The target is a PqqD family protein from an unclassified Microbacterium, possibly a single domain of it: MTGTAIPHRAEHVAWTAVDGCVYAVSPAGPTPFTVVELSETGSSVWMHIDGTAAVPSIVRRVADEWGVGTDDVAEGVRSFLRQLTDQHLVVWEATIPETSPPAPM

The starting antibody Fv, with its heavy chain (HC) and light chain (LC) each numbered sequentially, is: VH: EVQLVESGGGLVQPGGSLRLSCAASGFTFSLYVMHWVRQAPGKGLEWVASINLFITKKYYADSVKGRFTISADTSKNTAYLQMNSLRAEDTAVYYCARDGDALQSPSGMAYWGQGTLVTVSS VL: DIQMTQSPSSLSASVGDRVTITCRASQSIGKYLAWYQQKPGKAPKLLIYSATSLQSGVPSRFSGSRSGTDFTLTISSLQPEDFATYYCQQQGNAYYPPHTFGQGTKVEIK

Computed backbone of the complex, before any changes:
Amino acid sequence: MTGTAIPHRAEHVAWTAVDGCVYAVSPAGPTPFTVVELSETGSSVWMHIDGTAAVPSIVRRVADEWGVGTDDVAEGVRSFLRQLTDQHLVVWEATIPETSPPAPM
Amino acid sequence: EVQLVESGGGLVQPGGSLRLSCAASGFTFSLYVMHWVRQAPGKGLEWVASINLFITKKYYADSVKGRFTISADTSKNTAYLQMNSLRAEDTAVYYCARDGDALQSPSGMAYWGQGTLVTVSS
Amino acid sequence: DIQMTQSPSSLSASVGDRVTITCRASQSIGKYLAWYQQKPGKAPKLLIYSATSLQSGVPSRFSGSRSGTDFTLTISSLQPEDFATYYCQQQGNAYYPPHTFGQGTKVEIK
Repeated sequence: MTGTAIPHRAEHVAWTAVDGCVYAVSPAGPTPFTVVELSETGSSVWMHIDGTAAVPSIVRRVADEWGVGTDDVAEGVRSFLRQLTDQHLVVWEATIPETSPPAPM
Repeated sequence: EVQLVESGGGLVQPGGSLRLSCAASGFTFSLYVMHWVRQAPGKGLEWVASINLFITKKYYADSVKGRFTISADTSKNTAYLQMNSLRAEDTAVYYCARDGDALQSPSGMAYWGQGTLVTVSS
Repeated sequence: DIQMTQSPSSLSASVGDRVTITCRASQSIGKYLAWYQQKPGKAPKLLIYSATSLQSGVPSRFSGSRSGTDFTLTISSLQPEDFATYYCQQQGNAYYPPHTFGQGTKVEIK
């Protein structure tokens, strides 16, 4: 994941939080659907996936929330986002650069 | 392959101090929850301390709170248990164990070291 | 604090027997209970996590079940290698303590 990549919670993902822990399921995942249960710290990361923050911003916000350095959590955040992508809970927006439109014919 | 190797056990007098090490290999150390669990001779298992390595959050059993400190050095893939003000009841085999990924739900202590013996005796 | 009351403290059984060990939590712990097997001089081995999930490499004769705060480990047909001490353990929702173990159940040959 690049430093400018923006993760999104997948379209139509159903999720809720109970006692600060997220339970999520994606209709894009294989059947039978598996409810993914996140820890308190995984739920913290999930809450920062707002479709506007790039990965470095998510890392900073998580570090600030827990009172630790960005270097302490950066690898964990990236690894977790990969896991959520594999579980069909996260999709990615490309933010640089788009292919130029072809010239008119 | 996941491996955990404890070291640093030995004989120590009451009131003394000892530092245990748990050298880890075969996984991304900073992503997991690690535990120290002890077992007194002929007795059951007792949870001692845990560390969430992702956010460096630490937890202790009441019996050791204020005397023991769990810590880690991620550059060495090593967890530690600093034991101060040792008492005879701290005599046990001390295990380190790895739980699941710190950002996922708990999946149990699937990996254990072989243990290191701490004897607290006059 | 949550107490984990394990019963029986010991039992005698023969190869082929169905063995049932119970563990009761003093308060709700959800599904976050693990079962371990330990043989003399060895580290514990994880059998079951999250009440019913079989750990990889564990024989299918081991199973776990939950009814409220009562948890059960079942060995459907006891094998010679199953003579050991078994512990339940409160895993902690989201890794929150305590991570309390039960007192253990020693399974002995009859």

All structures and binding effects here are model predictions, and experiments might show something different.

The first design, LC K31Y+Y95F, comes out far behind the starting antibody in the prediction. In the parent, LC Lys31 forms a salt bridge with target Glu37, and LC Tyr95 rests against target Ser39. Tyrosine cannot supply the lysine's charge, a plausible cost, but the new design has no reliable pose to inspect.

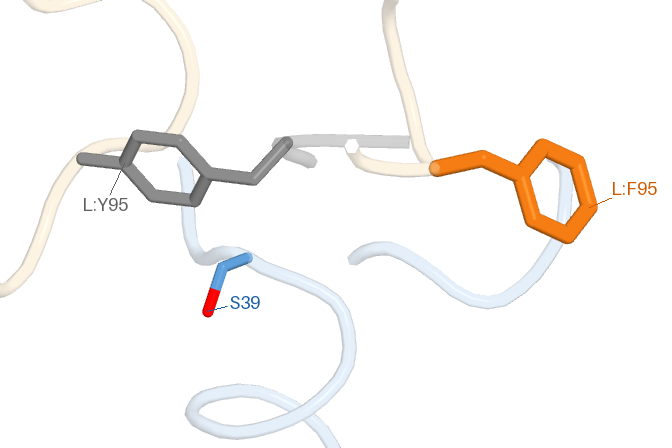
LC Y95F beside target Ser39, overlaid on the parent's pose, with the old side chain gray, the new one orange and target residues blue. Only one of the repeated predictions is pictured each time, with dashes for its possible hydrogen bonds; the text counts only contacts that most of the models share.

HC T28E+S105F with LC N93Q is expected to hurt. HC Phe105 keeps the serine's backbone hydrogen bond and packing with target Glu37, while LC Gln93 only grazes target Asp19. HC Glu28 loses the threonine's faint contact with target Glu75, perhaps through charge repulsion, and HC Asp101 loses its hydrogen bond to target Gln83.

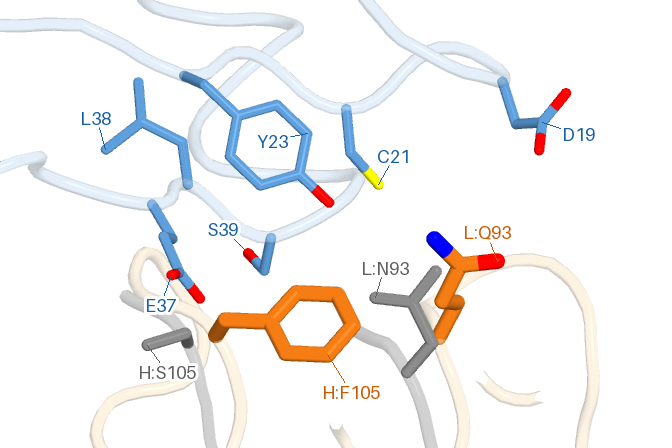
HC S105F and LC N93Q with target Asp19, Glu37 and Ser39.

With HC F54T and LC Y95P, the antibody is predicted to bind much more weakly. The parent's HC Phe54, in CDR-H2, lies against target Thr41, Val62, Val73, Gly76 and Val77, a largely nonpolar patch that threonine is probably too small to cover. Proline may also distort CDR-L3, though the model finds no dependable pose to confirm either idea.

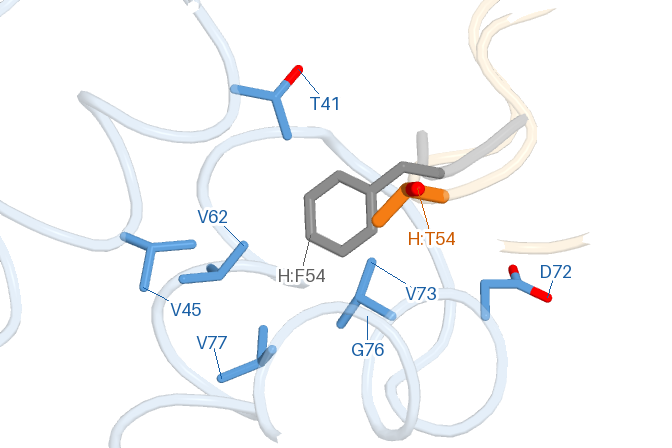
HC F54T among target Thr41, Val62, Val73, Gly76 and Val77.

Combining HC S105A with LC Y95K is predicted to boost binding, and this design becomes the parent. HC Ala105 holds target Glu37 just as serine did, since that hydrogen bond runs between backbones. LC Lys95 trades the tyrosine's packing on target Ser39 for a salt bridge with target Asp19. Matching this acidic site is the likelier source of the gain, although neither substitution is tested alone.

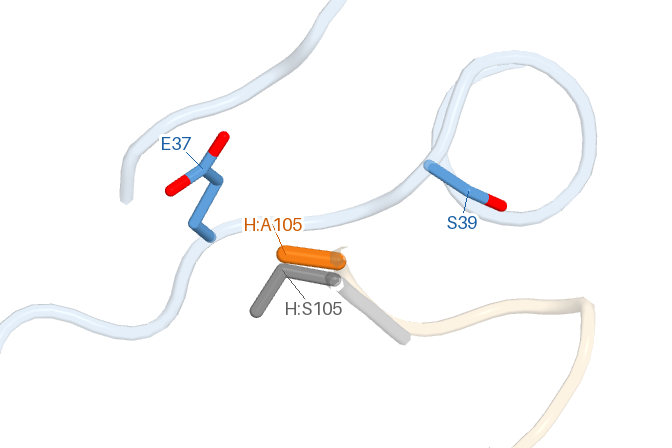
HC S105A next to target Glu37 and Ser39.

HC F54I+L103E+A105Y is expected to hurt badly and leaves the binding pose uncertain. It removes the ring from HC position 54, puts a charge where HC Leu103 packed against target Gly42 and Phe80, and adds bulk beside target Glu37. Any of these could contribute.

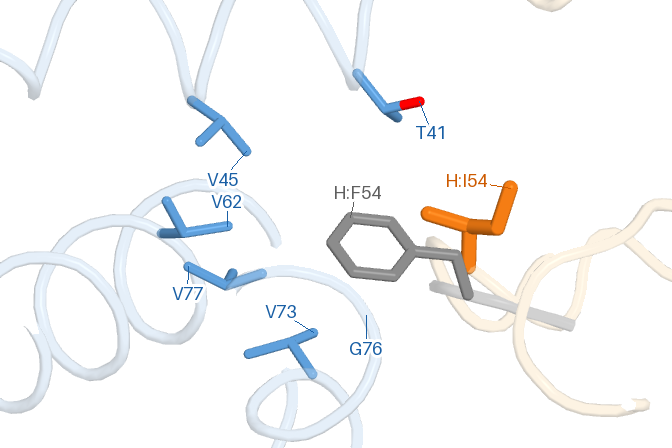
HC F54I, superimposed on the parent's pose, with target Thr41, Val62 and Val73.

HC L103F together with LC A94R+Y96N comes out ahead in the prediction and is carried forward. In CDR-H3, HC Phe103 keeps the leucine's backbone hydrogen bonds to target Ser39 and its packing on Gly42 and Phe80, and also reaches Gly76. Glycines leave exposed helix surface that may suit a flat ring. LC Arg94 touches target Glu40 as alanine did, and LC position 96 has no lasting contact before or after. The gain comes despite the loss of the hydrogen bond between HC Asp101 and target Gln83.

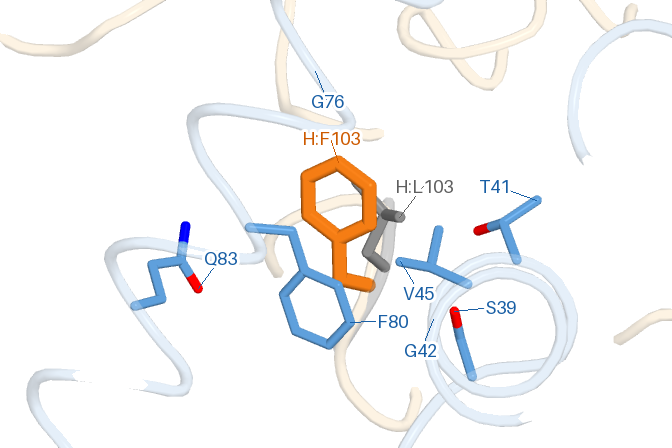
HC L103F with target Ser39, Gly42, Gly76 and Phe80.

The pairing of HC F54V and LC K95L is predicted to diminish binding sharply. HC Val54 merely brushes the patch that phenylalanine covered, and LC Leu95 exchanges the salt bridge to target Asp19 for a backbone hydrogen bond to Glu40. Target Thr41 gains contacts with HC Asn52 and Phe103 but loses its bond to HC Ala102. The new contacts apparently cannot replace the ring and the charge.

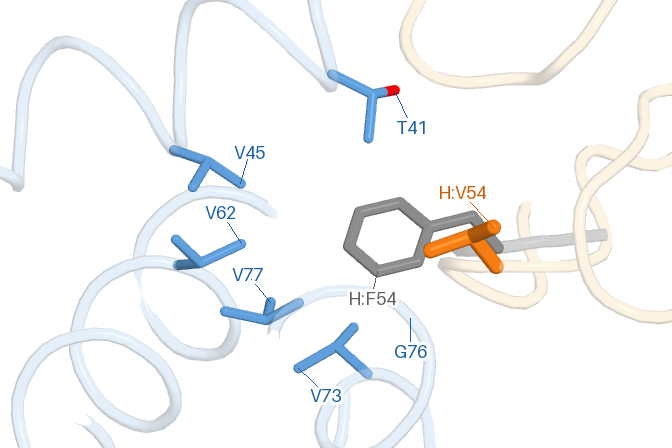
HC F54V facing target Thr41, Val62, Val73 and Gly76.

HC D101S+F103E falls behind in the prediction. HC Ser101 gives up what was only a marginal contact with target Gln83. HC Glu103 keeps the backbone bonds to target Ser39 and still touches Phe80, but no longer covers Gly42 or Gly76, and HC Phe54 shifts away from target Val62, Val73 and Val77 toward Val45 and Phe80. A carboxylate is probably costly to bury here.

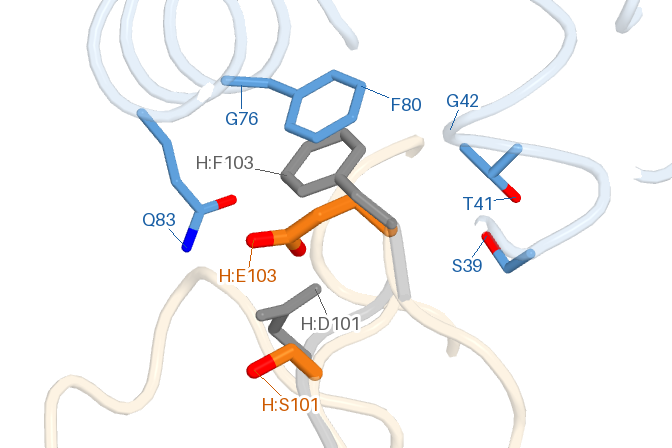
HC F103E and D101S with target Ser39, Gly42, Phe80 and Gln83.

The design carrying HC A105S and LC R94K is predicted to bind more weakly. LC Lys94 bonds to target Glu40 through its backbone, forms a salt bridge with Glu65 and packs on Trp66. HC Ser105, however, touches target Ser39 and loses the backbone bond to Glu37. Serine made that bond in the starting antibody, so the loss may reflect a shift of the loops more than the side chain itself.

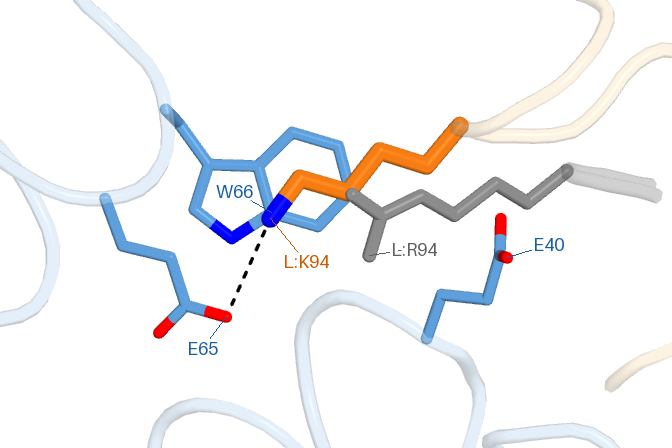
LC R94K near target Glu40, Glu65 and Trp66.

HC Q104F with LC N93D is expected to help, and it takes over as the parent. Where glutamine only skimmed the surface, HC Phe104 packs against target Val36, Leu38, Phe80 and Gln83, a mostly hydrophobic site between strand and helix that seems well suited to a ring. LC Asp93 makes no stable contact. HC Asp101 also regains its bond to target Gln83, and LC Arg94 trades packing on target Glu40 for contact with Cys21, including a hydrogen bond to its backbone.

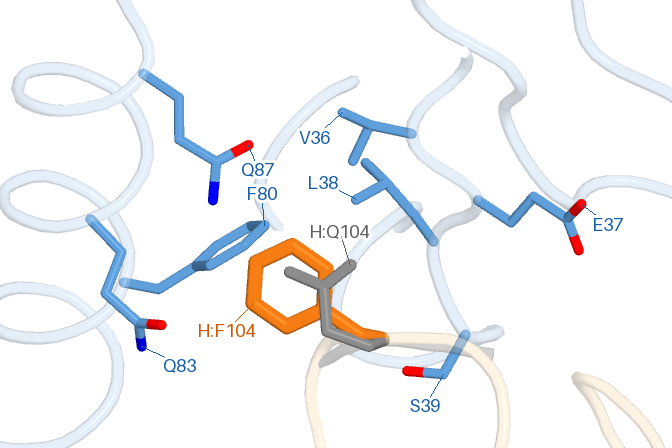
HC Q104F with target Val36, Leu38, Phe80 and Gln83.

HC F103M+F104S lands far behind in the prediction. HC Met103 preserves the phenylalanine's contacts and adds target Val45, whereas HC Ser104 hardly reaches the target, which points to the emptied site at 104 as the likelier cause. The salt bridge from HC Lys57 to target Glu40 and the bond from HC Asp101 to target Gln83 also disappear.

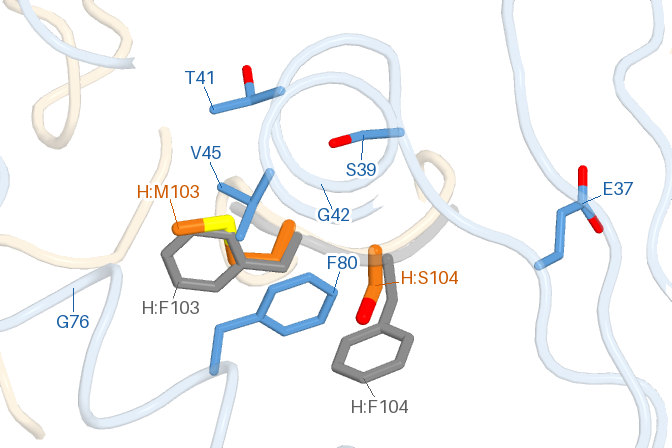
HC F103M and F104S with target Ser39, Gly42, Val45 and Phe80.

HC F103N+A105P leaves predicted binding about the same, so the parent stays. HC Asn103 loses target Gly76 but retains the Ser39 bonds and adds hydrogen bonds to Thr41 and the Gly42 backbone. HC Pro105, lacking a backbone NH, packs on target Glu37 and Leu38 without the alanine's hydrogen bond. HC Lys57 loses its salt bridge, while CDR-H1 gains packing on the target helix. Gains and losses seem to cancel, suggesting that a neutral polar residue can serve at HC position 103 if it finds partners.

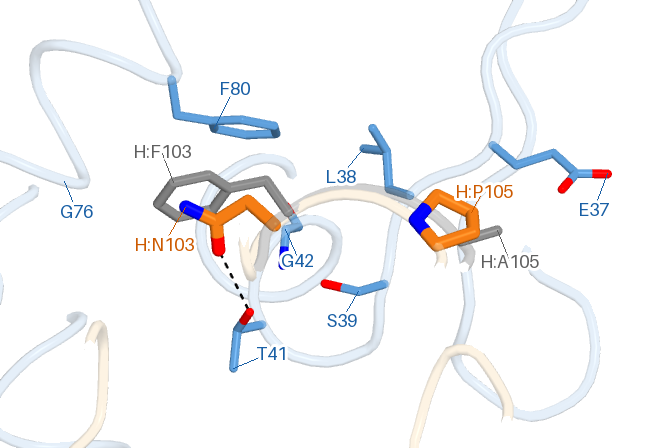
HC F103N and A105P with target Glu37, Leu38, Thr41 and Gly42.

Two leucines, HC F54L+F104L, are predicted to diminish binding. HC Leu54 keeps target Thr41 and Val73 but misses Val62 and Gly76, and HC Leu104 makes only glancing contact with the site the ring filled. Both remain hydrophobic, so size and shape probably matter too.

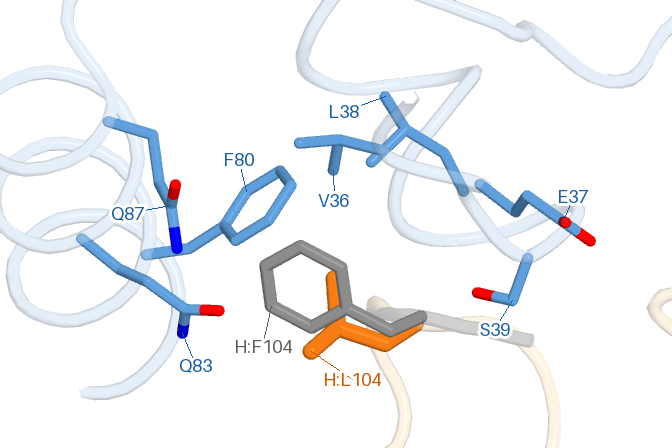
HC F104L with target Val36, Leu38, Phe80 and Gln83.

HC F54Y+F104L is expected to hurt as well. HC Tyr54 keeps most of the phenylalanine's packing and hydrogen bonds to the backbone of target Val73, though it loses Val62. HC Leu104 again sits loosely. That shared substitution could explain the decline, so the effect of tyrosine itself stays unresolved.

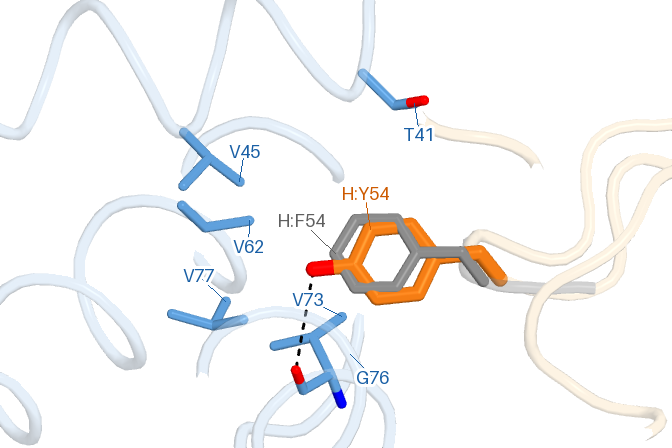
HC F54Y with target Thr41, Val62, Val73 and Gly76.

With HC F54R+I55Q, the design is predicted to bind far more weakly. HC Arg54 hydrogen bonds to target Thr41 and HC Gln55 to target Glu40, but the ring's packing is gone, as is the isoleucine's on target Thr41 and Trp66. HC Lys57, Asp101 and Ala102 each lose a polar contact too. Hydrogen bonds appear to be a poor exchange for covering this nonpolar surface.

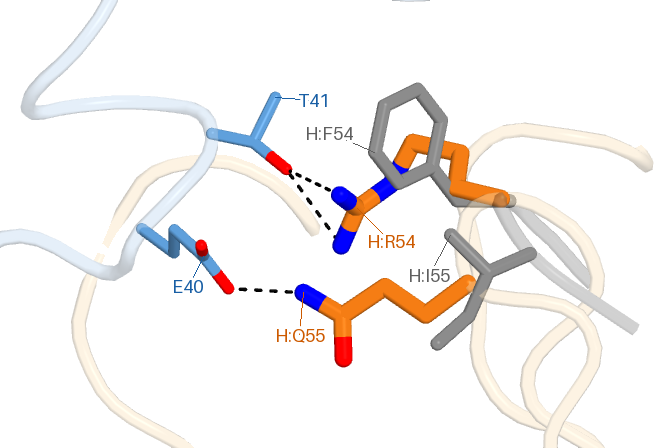
HC F54R and I55Q with target Glu40 and Thr41, the parent overlaid on the new pose.

HC F103W+F104D is predicted to diminish binding greatly. HC Trp103 keeps the backbone bonds to target Ser39 and extends to Ser79 and Gln83, but leaves Gly42. HC Asp104, short and charged, scarcely contacts the hydrophobic site. As with serine there, a broad set of contacts at 103 does not seem to compensate.

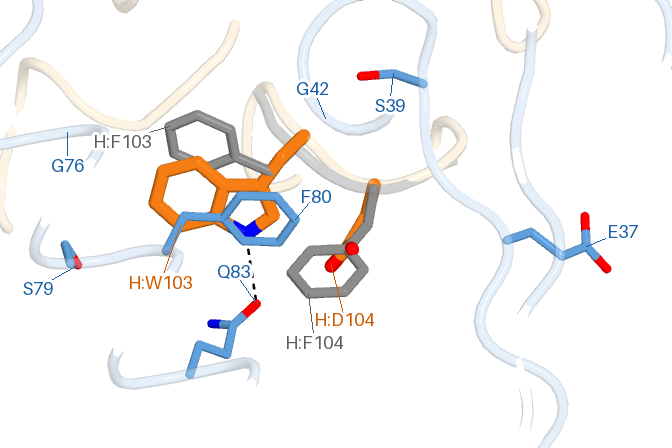
HC F103W and F104D with target Ser39, Ser79, Phe80 and Gln83.

HC N52H+K57L+F104L comes out far behind in the prediction. HC His52 loses the asparagine's light touch on target Thr41, HC Leu57 swaps the salt bridge with target Glu40 for packing on Trp66, and HC Leu104 again fails to fill its site. The drop exceeds those of the other F104L designs, hinting that Lys57 or Asn52 matters, although those designs also altered HC position 54.

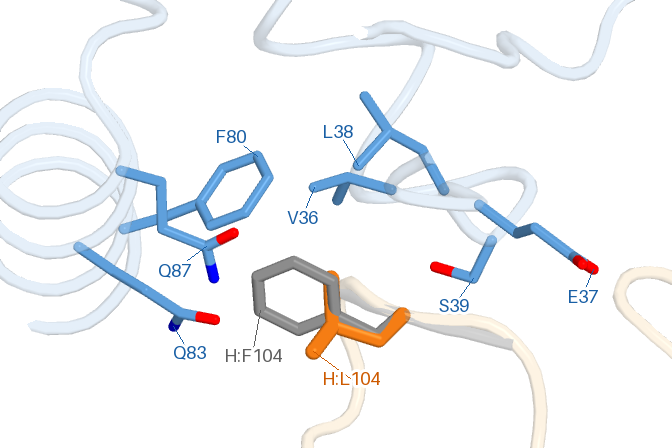
HC F104L beside target Val36, Leu38, Phe80 and Gln83.

The best design overall carries HC L103F+Q104F+S105A and LC N93D+A94R+Y95K+Y96N. It has a confidently modelled interface and is predicted to bind much more tightly than the starting antibody.

Its sequence is: VH: EVQLVESGGGLVQPGGSLRLSCAASGFTFSLYVMHWVRQAPGKGLEWVASINLFITKKYYADSVKGRFTISADTSKNTAYLQMNSLRAEDTAVYYCARDGDAFFAPSGMAYWGQGTLVTVSS VL: DIQMTQSPSSLSASVGDRVTITCRASQSIGKYLAWYQQKPGKAPKLLIYSATSLQSGVPSRFSGSRSGTDFTLTISSLQPEDFATYYCQQQGDRKNPPHTFGQGTKVEIK

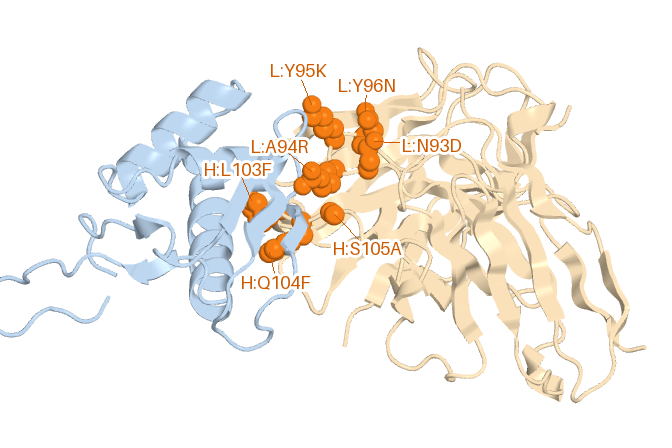
The final complex, with the target pale blue, the antibody pale orange and the side chains that differ from the start as orange spheres.

Against this target, the predictions favor phenylalanine in two hydrophobic sites: HC position 54 on target Thr41, Val62, Val73 and Gly76, and HC position 104 on target Val36, Leu38, Phe80 and Gln83. HC Ile55 extends the first site to target Trp66. Between the two, the backbone of HC residues 102, 103 and 105 hydrogen bonds to target Glu37, Ser39 and Thr41. Alanine suits HC position 105, while 103 takes phenylalanine and appears to tolerate asparagine.

Around this core, the predictions favor positive charges facing the target's acidic residues: LC Lys31 at Glu37, HC Lys57 at Glu40 and LC Lys95 near Asp19. LC Arg94 lies along target Cys21, Tyr23 and Leu38, making hydrogen bonds and packing contacts. The substitutions to avoid are smaller or charged side chains at HC positions 54 and 104, an acid at HC position 103, and removal of those lysines. Because substitutions always come in groups here, these preferences are inferences from the pattern across designs.